Q: The target is the stress responsive alpha/beta barrel protein from Sphingobacteriaceae, and the binder is an antibody Fv, with residues numbered sequentially along each chain.
Target sequence: MNKELLHSVLFWLDPALPAEEVENFKGFFEELEKIPTVKKLQFGRAASTGERAVVDNSFTYSMVATFASLEDHDSYQEDDLHHRAIEKYSKYWTKVVVHDMLVI
Starting VH and VL: VH: QVQLLQGGAGLLKPSETLSLTCAVYGGSINAFVFSWIRQPPGKGLEWIGEINNDGNTNYNPSLESRISISVDTSKNQVFLRVRFVTAADTAVYFCSGGYTILYPYYGFSIWGQGTMVTVSS VL: DIVMTQSPLSLPVTPGEPASISCRSSQSLVDDRGKNYLVWYLQKPGQAPHLLIYLAKKRKSGVPGRFSGSGSGTDFTLKISRVEVEDVGVYYCMQHLQSPPTFGQGTKLEIK

Folding the sequences together gives this model.
């Protein structure tokens, strides 16, 4: 039985970007969700949850993509849409953190 | 979209320090792992080293005692220094970048135009 | 260091004919997921190298379909199904399974 994979990514955008450009960045995720092996993709801004020692809400955008298998994740990584989206939008970010989780 | 423009060219004498710049246009320097790669005249390619977006460096062991790679994020520039040059350091020097989010499996996807460096006595 | 060996080093071709370039590594380039960390570059005359193939067989976006990569482990091949005049230059394989990444000697493709 294949386990699903959650691909969680945090993006910090260039703080000098105008608010209009920060909003335009959502286009990156809109392109990624077109990739055939993406089962589900959710993205958004950091939430205004209460401050606690374990909370890191310093990111600009977060994305979580669900894949049916490790193989589907690899196909996404190798998809031309993925690479073209990165080429178009990589100028926006200064830091990216990825956590990949096998769902149990 | 992202372009790497190299500065400096030169004739150096043995024992001098080579200093090269690579300016990044159309993107954030922090989106890339940058490498320096050289090519002696009529010869193949040799990877010199890299600097990632958190400032950590990794150098070719054959050169590491003489090499320094650094960034100035305020200028959006990457630098190479090679100390104590000899005629063997004569080459075209390229800066190149790999997107951090695709590194290393995607290879070096952006390249500067190259800078010719000649070391003579 | 992983040694990369290309053959042939010089490859004269007639336009419209196929070409094949071999690249062999001194160690397997396969990771624990079965991916081969082998890249092909073309350096056209007077230019910097540019990426053609990554992960041994995947074409970069915009690379013509006449280019294909194959192989696994230690033995890899780049094929051009029908050579065009614009394909002239030096072809390099590179491994990036281990640091330092290392290049083959290059194969100079030229029109005869």
């Amino acid at each position: 039985m294949n386990k699903e994979l959650l691909h969680s990514v945090l993006f910090w955008l260039d703080p000098a970007l105008p608010a209009e450009e920060v909003e335009n960045f959502k286009g990156f995720f809109e392109e990624l969700e077109k990739i055939p092996t993406v089962k589900k993709l959710q993205f958004g801004r950091a939430a205004s949850t209460g401050e606690r020692a374990v909370v890191d809400n310093s990111f600009t955008y977060s994305m979580v993509a669900t894949f049916a298998s490790l193989e589907d994740h690899d196909s996404y990584q190798e998809d031309d849409l993925h690479h073209r989206a990165i080429e178009k939008y990589s100028k926006y970010w200064t830091k990216v953190v990825v956590h990949d989780m096998l769902v149990i | 979209q992202v372009q790497l423009l190299q500065g400096g060219a030169g004739l150096l004498k043995p024992s001098e320090t080579l200093s090269l710049t690579c300016a990044v246009y159309g993107g954030s320097i922090n989106a890339f792992v940058f490498s320096w790669i050289r090519q002696p005249p009529g010869k193949g390619l040799e990877w010199i080293g890299e600097i990632n977006n958190d400032g950590n460096t990794n150098y070719n062991p054959s050169l590491e005692s003489r090499i320094s790679i650094s960034v100035d994020t305020s200028k959006n520039q990457v630098f190479l220094r090679v100390r104590f040059v000899t005629a063997a350091d004569t080459a075209v020097y390229f800066c190149s970048g790999g997107y951090t989010i695709l590194y290393p499996y995607y290879g070096f996807s952006i390249w500067g135009q190259g800078t010719m460096v000649t070391v003579s006595s | 260091d992983i040694v990369m060996t290309q053959s042939p080093l010089s490859l004269p071709v007639t336009p419209g004919e196929p070409a094949s370039i071999s690249c062999r590594s001194s160690q397997s380039l396969v990771d624990d997921r079965g991916k081969n960390y082998l890249v092909w570059y073309l350096q056209k005359p007077g230019q910097a190298p540019h990426l053609l193939i990554y992960l041994a067989k995947k074409r970069k976006s915009g690379v013509p379909g006449r280019f294909s990569g194959s192989g696994s482990g230690t033995d890899f091949t780049l094929k051009i199904s029908r050579v065009e005049v614009e394909d002239v230059g030096v072809y390099y394989c590179m491994q990036h399974l281990q640091s330092p990444p290392t290049f083959g000697q290059g194969t100079k493709l030229e029109i005869k």
All structures and binding changes here are computed, not measured: each variant is judged by how a structure prediction model scores its interface. The first mutant is VH Y99L + L102H. Both positions are in CDR-H3. What happens?

A: Predicted binding is greatly reduced, so the starting design remains the best design so far. In that design, VH Tyr99 packs against target Ile86, Glu87 and Ser90, while VH Leu102 sits against target His83 and Ile86. In the mutant, the model can't place either new side chain with confidence, so there are no new contacts to interpret. One likely factor is that histidine is more polar than leucine and suits a site beside Ile86 less well. The two mutations came together, so their shares of the loss can't be separated.

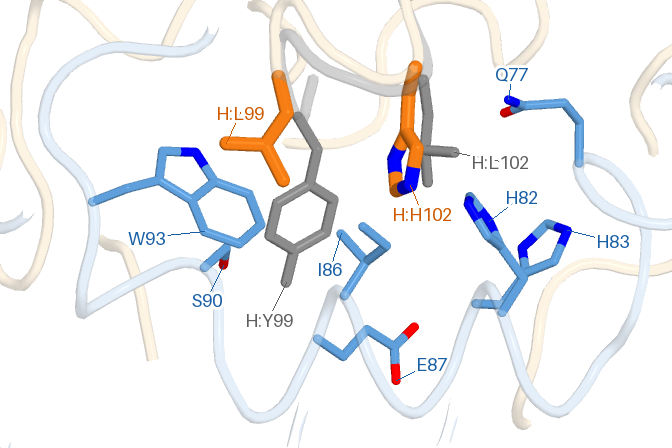
Close-up of VH Y99L + L102H with target residues Gln77, His82, His83, Ile86, Glu87, Ser90 and Trp93; the old side chains are gray, the new ones orange and the target's residues blue. The close-ups each come from a single predicted structure, whose polar contacts are dashed; the text follows the consensus of the predictions, so the two can differ.

Q: Next is VH Y99I + VL Y54W. VL Tyr54 is a framework residue next to CDR-L2. How does this pair score?

A: It is far inferior by the score, and neither mutation is kept. VH Ile99 still packs against target Ile86 and Glu87 but loses Ser90. VL Tyr54 starts with side-chain hydrogen bonds to target His83 and to the backbone of Glu78, as well as packing on His83. Trp54 packs on both residues but makes neither hydrogen bond. Elsewhere, VH Tyr105 no longer packs on target Gln77, though VH Tyr106 and VL Lys35 each gain a packing contact. The lost hydrogen bonds probably matter, since tryptophan has no hydroxyl to replace tyrosine's, but the pair doesn't show which mutation costs more.

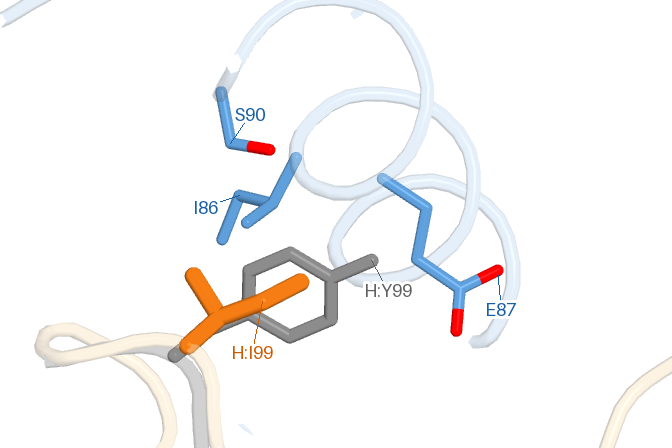
Close-up of VH Y99I with target residues Ile86, Glu87 and Ser90.

Q: What about VH Y99F + Y105H, again both in CDR-H3?

A: This mutant is predicted to impair binding, so the best design so far is unchanged. VH Phe99 keeps all three of Tyr99's packing partners on the target: Ile86, Glu87 and Ser90. The visible change is at 105. There, the tyrosine side chain hydrogen-bonds to target Gln77, both to its side chain and to its backbone, and also packs on it. His105 only grazes Gln77 and His83. The contacts therefore point to the smaller histidine at 105 as the likelier source of the loss, although this mutant alone can't prove it.

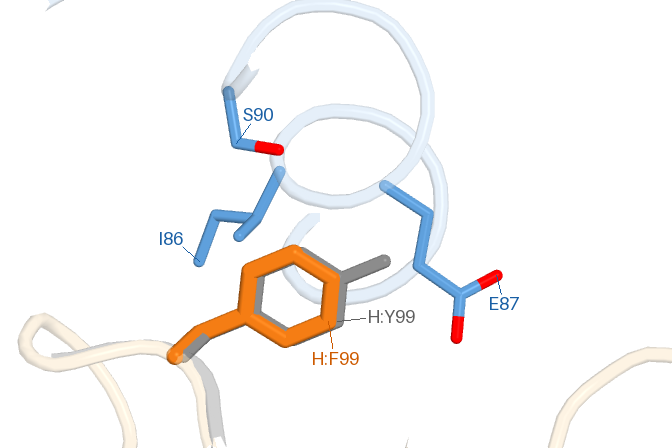
Close-up of VH Y99F with target residues Ile86, Glu87 and Ser90.

Q: Now a single mutation at the same CDR-H3 position: VH Y99N. Does it change anything?

A: Predicted binding is essentially unchanged, and the mutation isn't carried forward. VH Asn99 still packs on target Ile86 but gives up Glu87 and Ser90. Even so, the score hardly moves, which suggests that those two contacts contribute little by themselves. It also means that losing the aromatic ring at 99 isn't necessarily costly, a useful check on the earlier pairs that changed this residue alongside another.

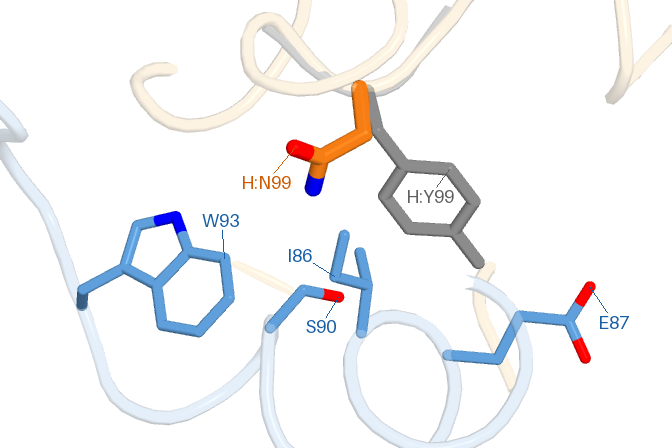
Close-up of VH Y99N with target residues Ile86, Glu87, Ser90 and Trp93.

Q: The next mutant is VH L102S + VL Y54L. What does the model make of it?

A: It is predicted to impair binding severely, and the starting design stays in front. VH Leu102 loses its packing on target His83 and Ile86, because Ser102 makes no lasting contact. VL Leu54 likewise touches nothing steadily, so Tyr54's hydrogen bonds and its packing on His83 all go. VH Tyr105 also loses its hydrogen bonds to target Gln77, while VH Tyr106 gains one to that residue's backbone. A plausible reason is that serine is too small and polar to fill leucine's place, while leucine can't form tyrosine's hydrogen bonds. The shares remain unknown.

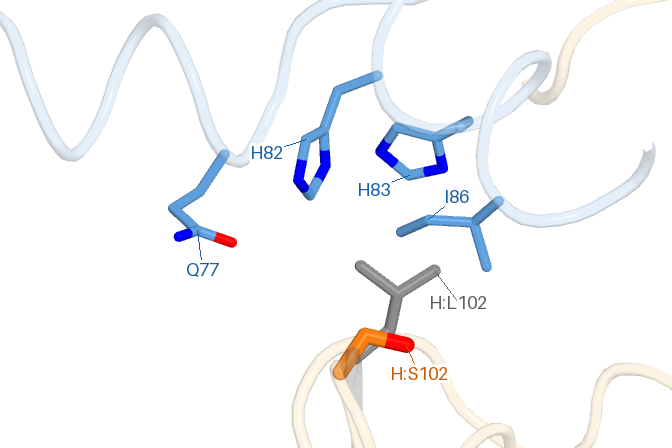
Close-up of VH L102S with target residues Gln77, His82, His83 and Ile86.

Q: VH N30G, in CDR-H1, comes next. Asn30 packs on target Thr94. What does removing its side chain do?

A: Predicted binding is improved, and N30G becomes part of the best design so far. Gly30 merely brushes target Thr94 and Lys95, but nearby VH Ser28 now packs on Thr94 instead. The smaller residue may leave room for that exchange. Since this is a single mutation, the predicted gain belongs to it, even though the residue itself makes less contact.

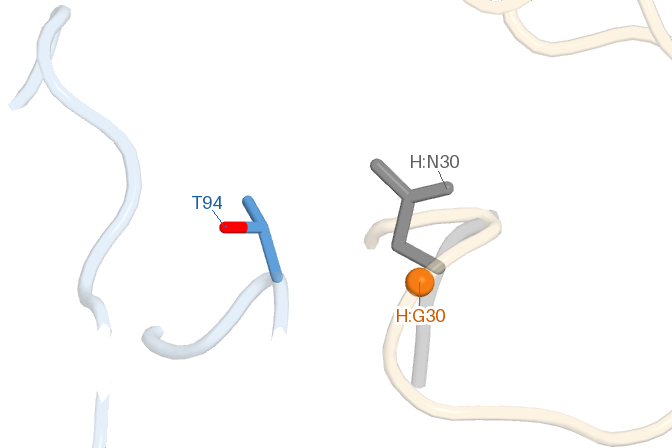
Close-up of VH N30G with target residue Thr94.

Q: With Gly30 in place, the next mutant is VH I101L + VL K58N, one mutation in CDR-H3 and one in CDR-L2. How does it do?

A: It is superior by the score, and both mutations are kept. In the previous best, VH Ile101 packs only on target Ile86. Leu101 packs on Phe11, Ile86, Trp93 and Val96, a greasy patch that suits a hydrophobic side chain. On the light chain, Lys58 packs on target Glu78, and Asn58 replaces that with a hydrogen bond to the same residue. VH Thr100 also gains packing on Val96, and VL Ser61 a hydrogen bond to Asp80. The wider hydrophobic contact is a reasonable explanation for the gain, but the part played by Asn58 isn't isolated.

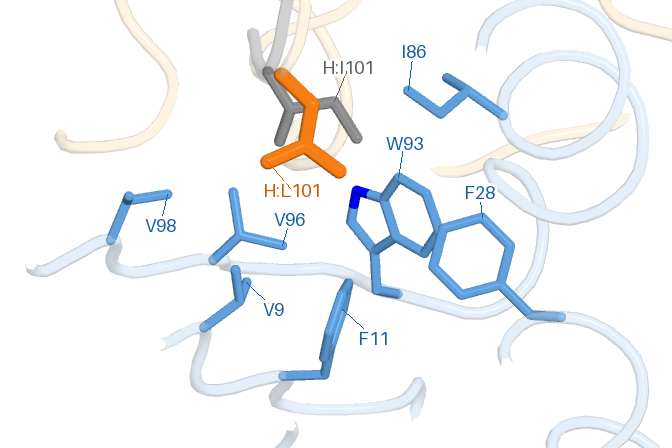
Close-up of VH I101L with target residues Val9, Phe11, Phe28, Ile86, Trp93, Val96 and Val98.

Q: VH Y106F takes only the hydroxyl from a CDR-H3 tyrosine that packs on target His83 and hydrogen-bonds to Glu87. Is it missed?

A: Apparently so: the mutant is inferior by the score and is dropped. Phe106 still packs on target His83, but the hydrogen bond to Glu87 is gone. The effect spreads, too, as VH Tyr105 loses its hydrogen bonds to Gln77 and VH Thr100 its packing on Val96. The simplest inference is that the ring alone doesn't do everything the tyrosine does here.

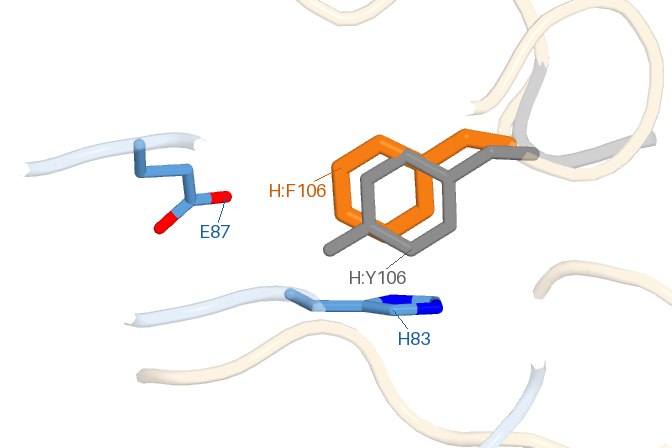
Close-up of VH Y106F with target residues His83 and Glu87.

Q: Next, VH F32H + VL R33Y. Phe32, in CDR-H1, only skims target Ser90, while Arg33, in CDR-L1, forms a salt bridge with target Asp74. What is the result?

A: Predicted binding drops sharply, and both mutations are rejected. VH His32 skims Ser90 much as Phe32 does, so the contacts show little change there. VL Tyr33, however, has no steady partner on the target, and the salt bridge to Asp74 disappears. VH Ser28 also trades its packing on Thr94 for a hydrogen bond to the backbone of Trp93. Losing a positive charge opposite an acidic residue is the likeliest reason, though a contribution from F32H can't be excluded.

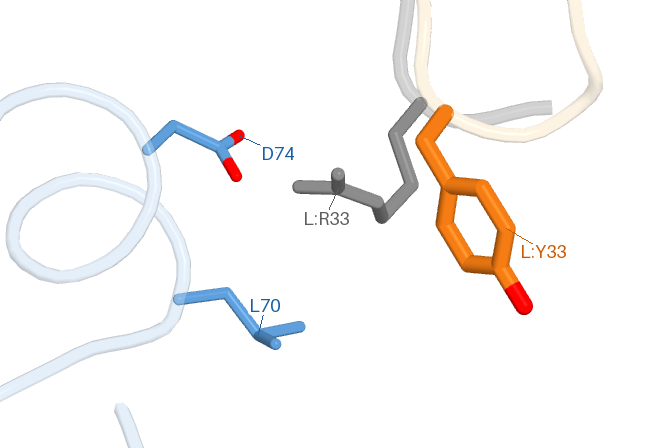
Close-up of VL R33Y with target residues Leu70 and Asp74.

Q: Back to CDR-H3 with VH Y106Q, which keeps a polar group but removes the ring. Does that work better than phenylalanine did?

A: No, this one is predicted to impair binding as well, and Tyr106 stays. Gln106 hydrogen-bonds to target His83, but it no longer packs there and doesn't keep the bond to Glu87. VH Thr100 again loses its packing on Val96. Phenylalanine keeps the ring without the hydroxyl, while glutamine keeps polarity without the ring. Since both score worse, tyrosine's combination of the two probably suits this site.

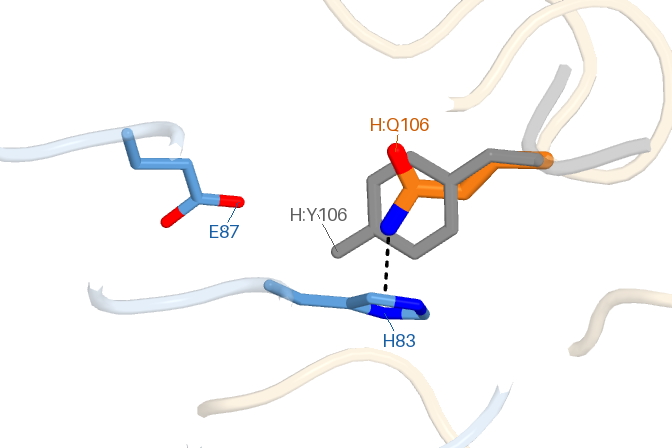
Close-up of VH Y106Q with target residues His83 and Glu87.

Q: VH Y105H was seen earlier beside a mutation at 99. What does it do alone, in the current best design?

A: Alone, it still reduces predicted binding, and it isn't adopted. Tyr105's packing on target Gln77 and both its hydrogen bonds there are replaced by a glancing touch from His105. VH Thr100 loses its contact with Val96 as well. Histidine is smaller than tyrosine and lacks its hydroxyl, which probably explains the weaker hold on Gln77. This result also supports the earlier suspicion that Y105H accounts for at least part of the loss seen with Y99F.

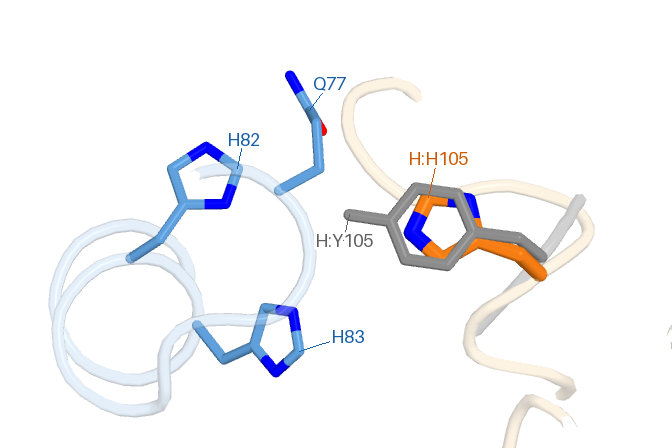
Close-up of VH Y105H with target residues Gln77, His82 and His83.

Q: Now VH A31N, in CDR-H1. Ala31 packs on target Trp93, and asparagine could add hydrogen bonds. Does it?

A: It adds them, yet the mutant is far inferior by the score and is discarded. Asn31 hydrogen-bonds to the side chain of target Trp93 and to the backbones of Ser90 and Trp93, while still packing on Trp93. Meanwhile, VH Leu101 loses its packing on Phe11, and VH Thr100 loses Val96. Perhaps the larger, polar side chain disturbs the hydrophobic contacts nearby, but those losses look modest beside so large a drop. The contacts don't fully explain it.

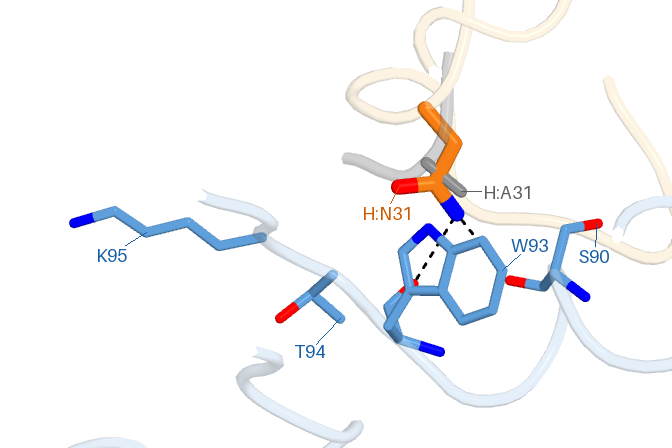
Close-up of VH A31N with target residues Ser90, Trp93, Thr94 and Lys95.

Q: The next mutant is VH V33Y + N53W, which puts one aromatic residue in CDR-H1 and another in CDR-H2. Val33 has no steady contact with the target, and Asn53 just reaches Val96. What follows?

A: Predicted binding is improved, and both mutations join the best design so far. The contacts don't show why. Neither Tyr33 nor Trp53 touches the target steadily, and two hydrogen bonds vanish: VH Tyr106 to target Glu87, and VL Tyr54 to target His83. The benefit may be indirect, but nothing here identifies its source or divides it between the two mutations. It also tempers the lesson from position 106, because the bond to Glu87 can evidently be lost without lowering the score overall.

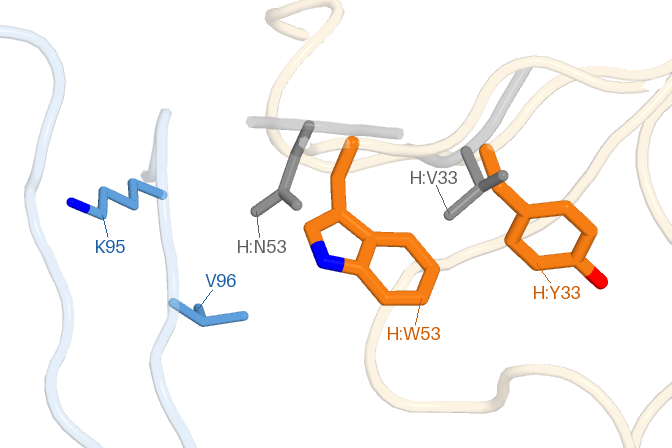
Close-up of VH N53W + V33Y with target residues Lys95 and Val96.

Q: VH G30K + F32I changes two CDR-H1 positions, one of them already mutated. Does lysine at 30 help?

A: Not in this pair, which is predicted to impair binding severely. The best design so far keeps Gly30 and Phe32. Lys30 does pack on target Thr94, but Ile32 loses even Phe32's faint touch on Ser90. Further off, VH Ala31 loses Trp93, VH Leu101 loses Val96, and VH Tyr105 loses its hydrogen bond to the backbone of Gln77. VL Lys60 gains a salt bridge with Glu87, and VL Ser61 packs on Arg84, without rescuing the score. A long, charged side chain in place of glycine may upset this loop, but the loss can't be assigned to either mutation.

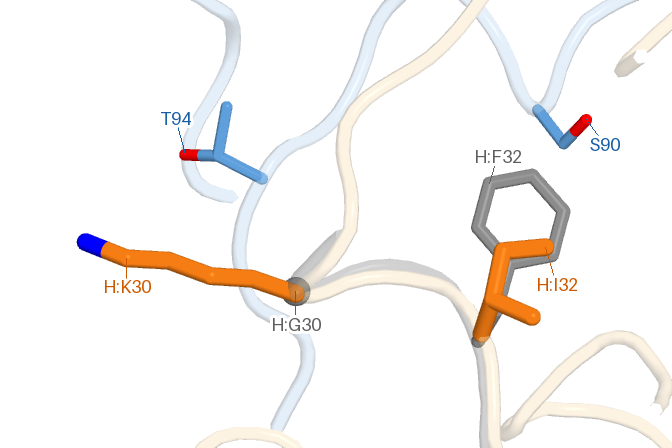
Close-up of VH G30K + F32I with target residues Ser90 and Thr94.

Q: And VH F32L + VL R59N? Arg59, in CDR-L2, only grazes target Asp80.

A: This pair is inferior by the score too, and neither mutation is kept. Both new side chains lose the slight contacts of the old ones. The clearer change is at VH Tyr105, whose hydrogen bonds to target Gln77 disappear, while VL Lys60 gains a salt bridge with Glu87. Swapping an aromatic ring for a smaller leucine could affect the loops indirectly, but removing a positive charge near Asp80 could also matter.

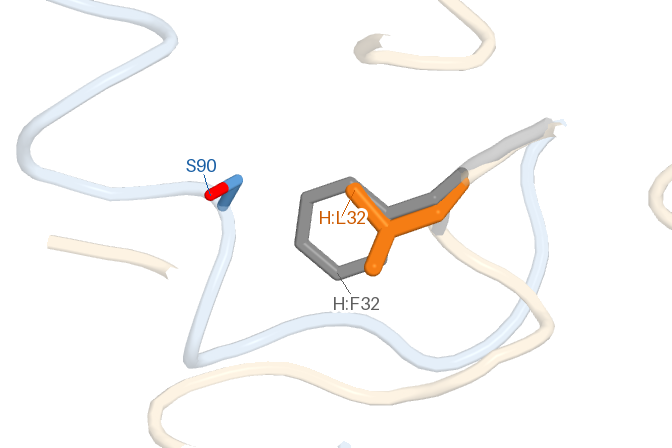
Close-up of VH F32L with target residue Ser90.

Q: What about VH L102F + VL R33I, with a bulkier hydrophobic residue in CDR-H3 and an uncharged one in CDR-L1?

A: Predicted binding is much reduced, so Leu102 and Arg33 remain. VH Phe102 packs on target His82, His83 and Ile86, one residue more than leucine reaches. VL Arg33 had packed on Leu70 and paired with Asp74, whereas Ile33 only brushes Asp74. VL Lys35 loses its own salt bridge with Asp74, though VL Tyr54 regains a hydrogen bond to His83. The lost charge pairing is the more visible damage, but leucine's fit at 102 may matter as well.

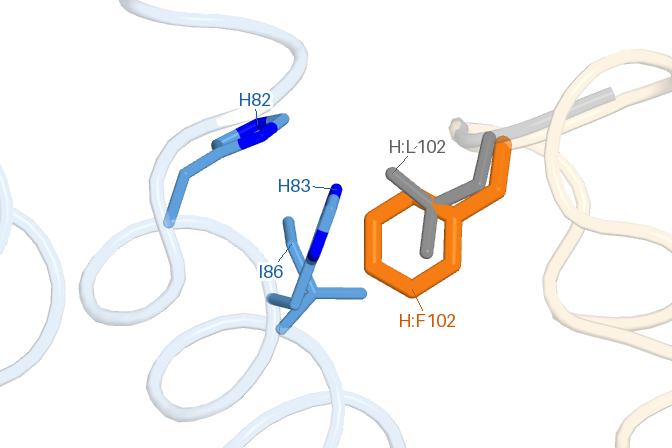
Close-up of VH L102F with target residues His82, His83 and Ile86.

Q: Next, VH Y105H + VL N58K, which restores the original lysine in CDR-L2. Does that offset the histidine?

A: It doesn't; the mutant is far inferior by the score, and the best design so far stands. His105 has no steady contact with the target, so everything Tyr105 makes with Gln77 is lost. VL Lys58 packs on target Glu78 in place of Asn58's hydrogen bond, and VL Lys60 gains a salt bridge with Glu87. The loss of Tyr105 is a likely contributor, as Y105H also scores worse alone. Whether N58K adds to the damage isn't isolated.

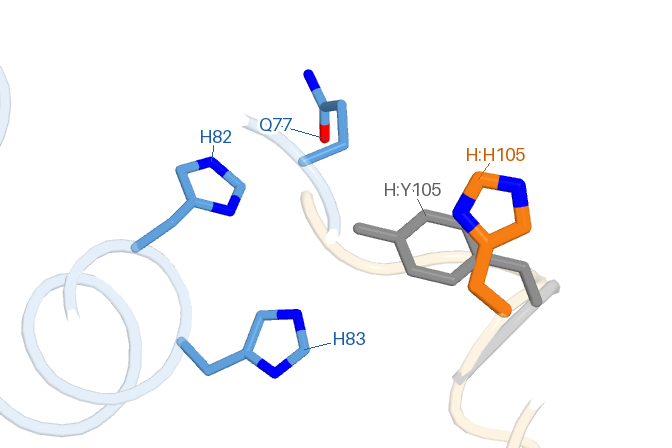
Close-up of VH Y105H with target residues Gln77, His82 and His83.

Q: Which design is best overall?

A: It is the one carrying VH N30G, V33Y, N53W and I101L with VL K58N, and its predicted binding is far better than the starting design's.
Final VH and VL: VH: QVQLLQGGAGLLKPSETLSLTCAVYGGSIGAFYFSWIRQPPGKGLEWIGEINWDGNTNYNPSLESRISISVDTSKNQVFLRVRFVTAADTAVYFCSGGYTLLYPYYGFSIWGQGTMVTVSS VL: DIVMTQSPLSLPVTPGEPASISCRSSQSLVDDRGKNYLVWYLQKPGQAPHLLIYLAKNRKSGVPGRFSGSGSGTDFTLKISRVEVEDVGVYYCMQHLQSPPTFGQGTKLEIK

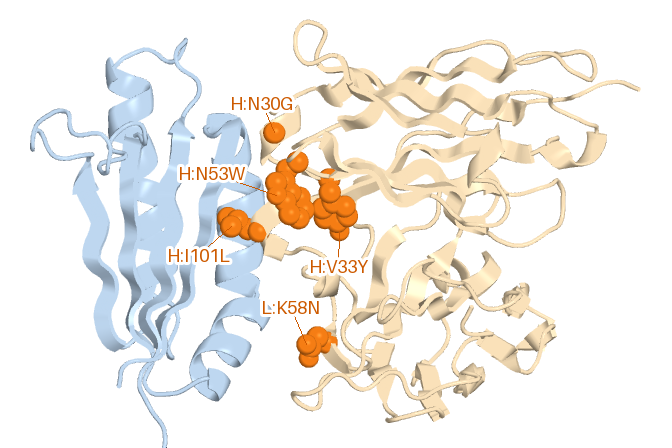
The whole final complex, with the target in pale blue, the binder in pale orange and the side chains that differ from the start as orange spheres.

Q: So what does this target want from a binder?

A: The predictions favor a hydrophobic center flanked by polar and charged contacts. At the center, VH 101 favors leucine, which packs on target Phe11, Ile86, Trp93 and Val96. VH 102 also appears to favor leucine, against His83 and Ile86: histidine, serine and phenylalanine all score far worse, though each arrived with another mutation.

Around this, VH 105 and 106 favor tyrosine. Histidine at 105 loses its hold on Gln77, and neither phenylalanine nor glutamine replaces Tyr106. VH 99 is more forgiving, since asparagine alone leaves the score unchanged.

On the light chain, positive charge suits the acidic residues Asp74 and Glu78. Arg33 and Lys35 supply it, and both mutants without Arg33 score far worse, albeit with partner mutations. Tyr54 looks worth keeping on similarly shared evidence. Asn58 belongs to an improved pair, but its own value is unproven.

In CDR-H1, the predictions favor small residues at 30 and 31: glycine at 30 helps alone, and asparagine at 31 hurts despite its added hydrogen bonds. Phe32 is best left in place, although every test of it was paired. Tyr33 and Trp53 help as a pair for reasons the contacts don't reveal. The things to avoid are polar or undersized residues facing the hydrophobic center, loss of positive charge opposite Asp74, and the assumption that more contacts always mean a better score.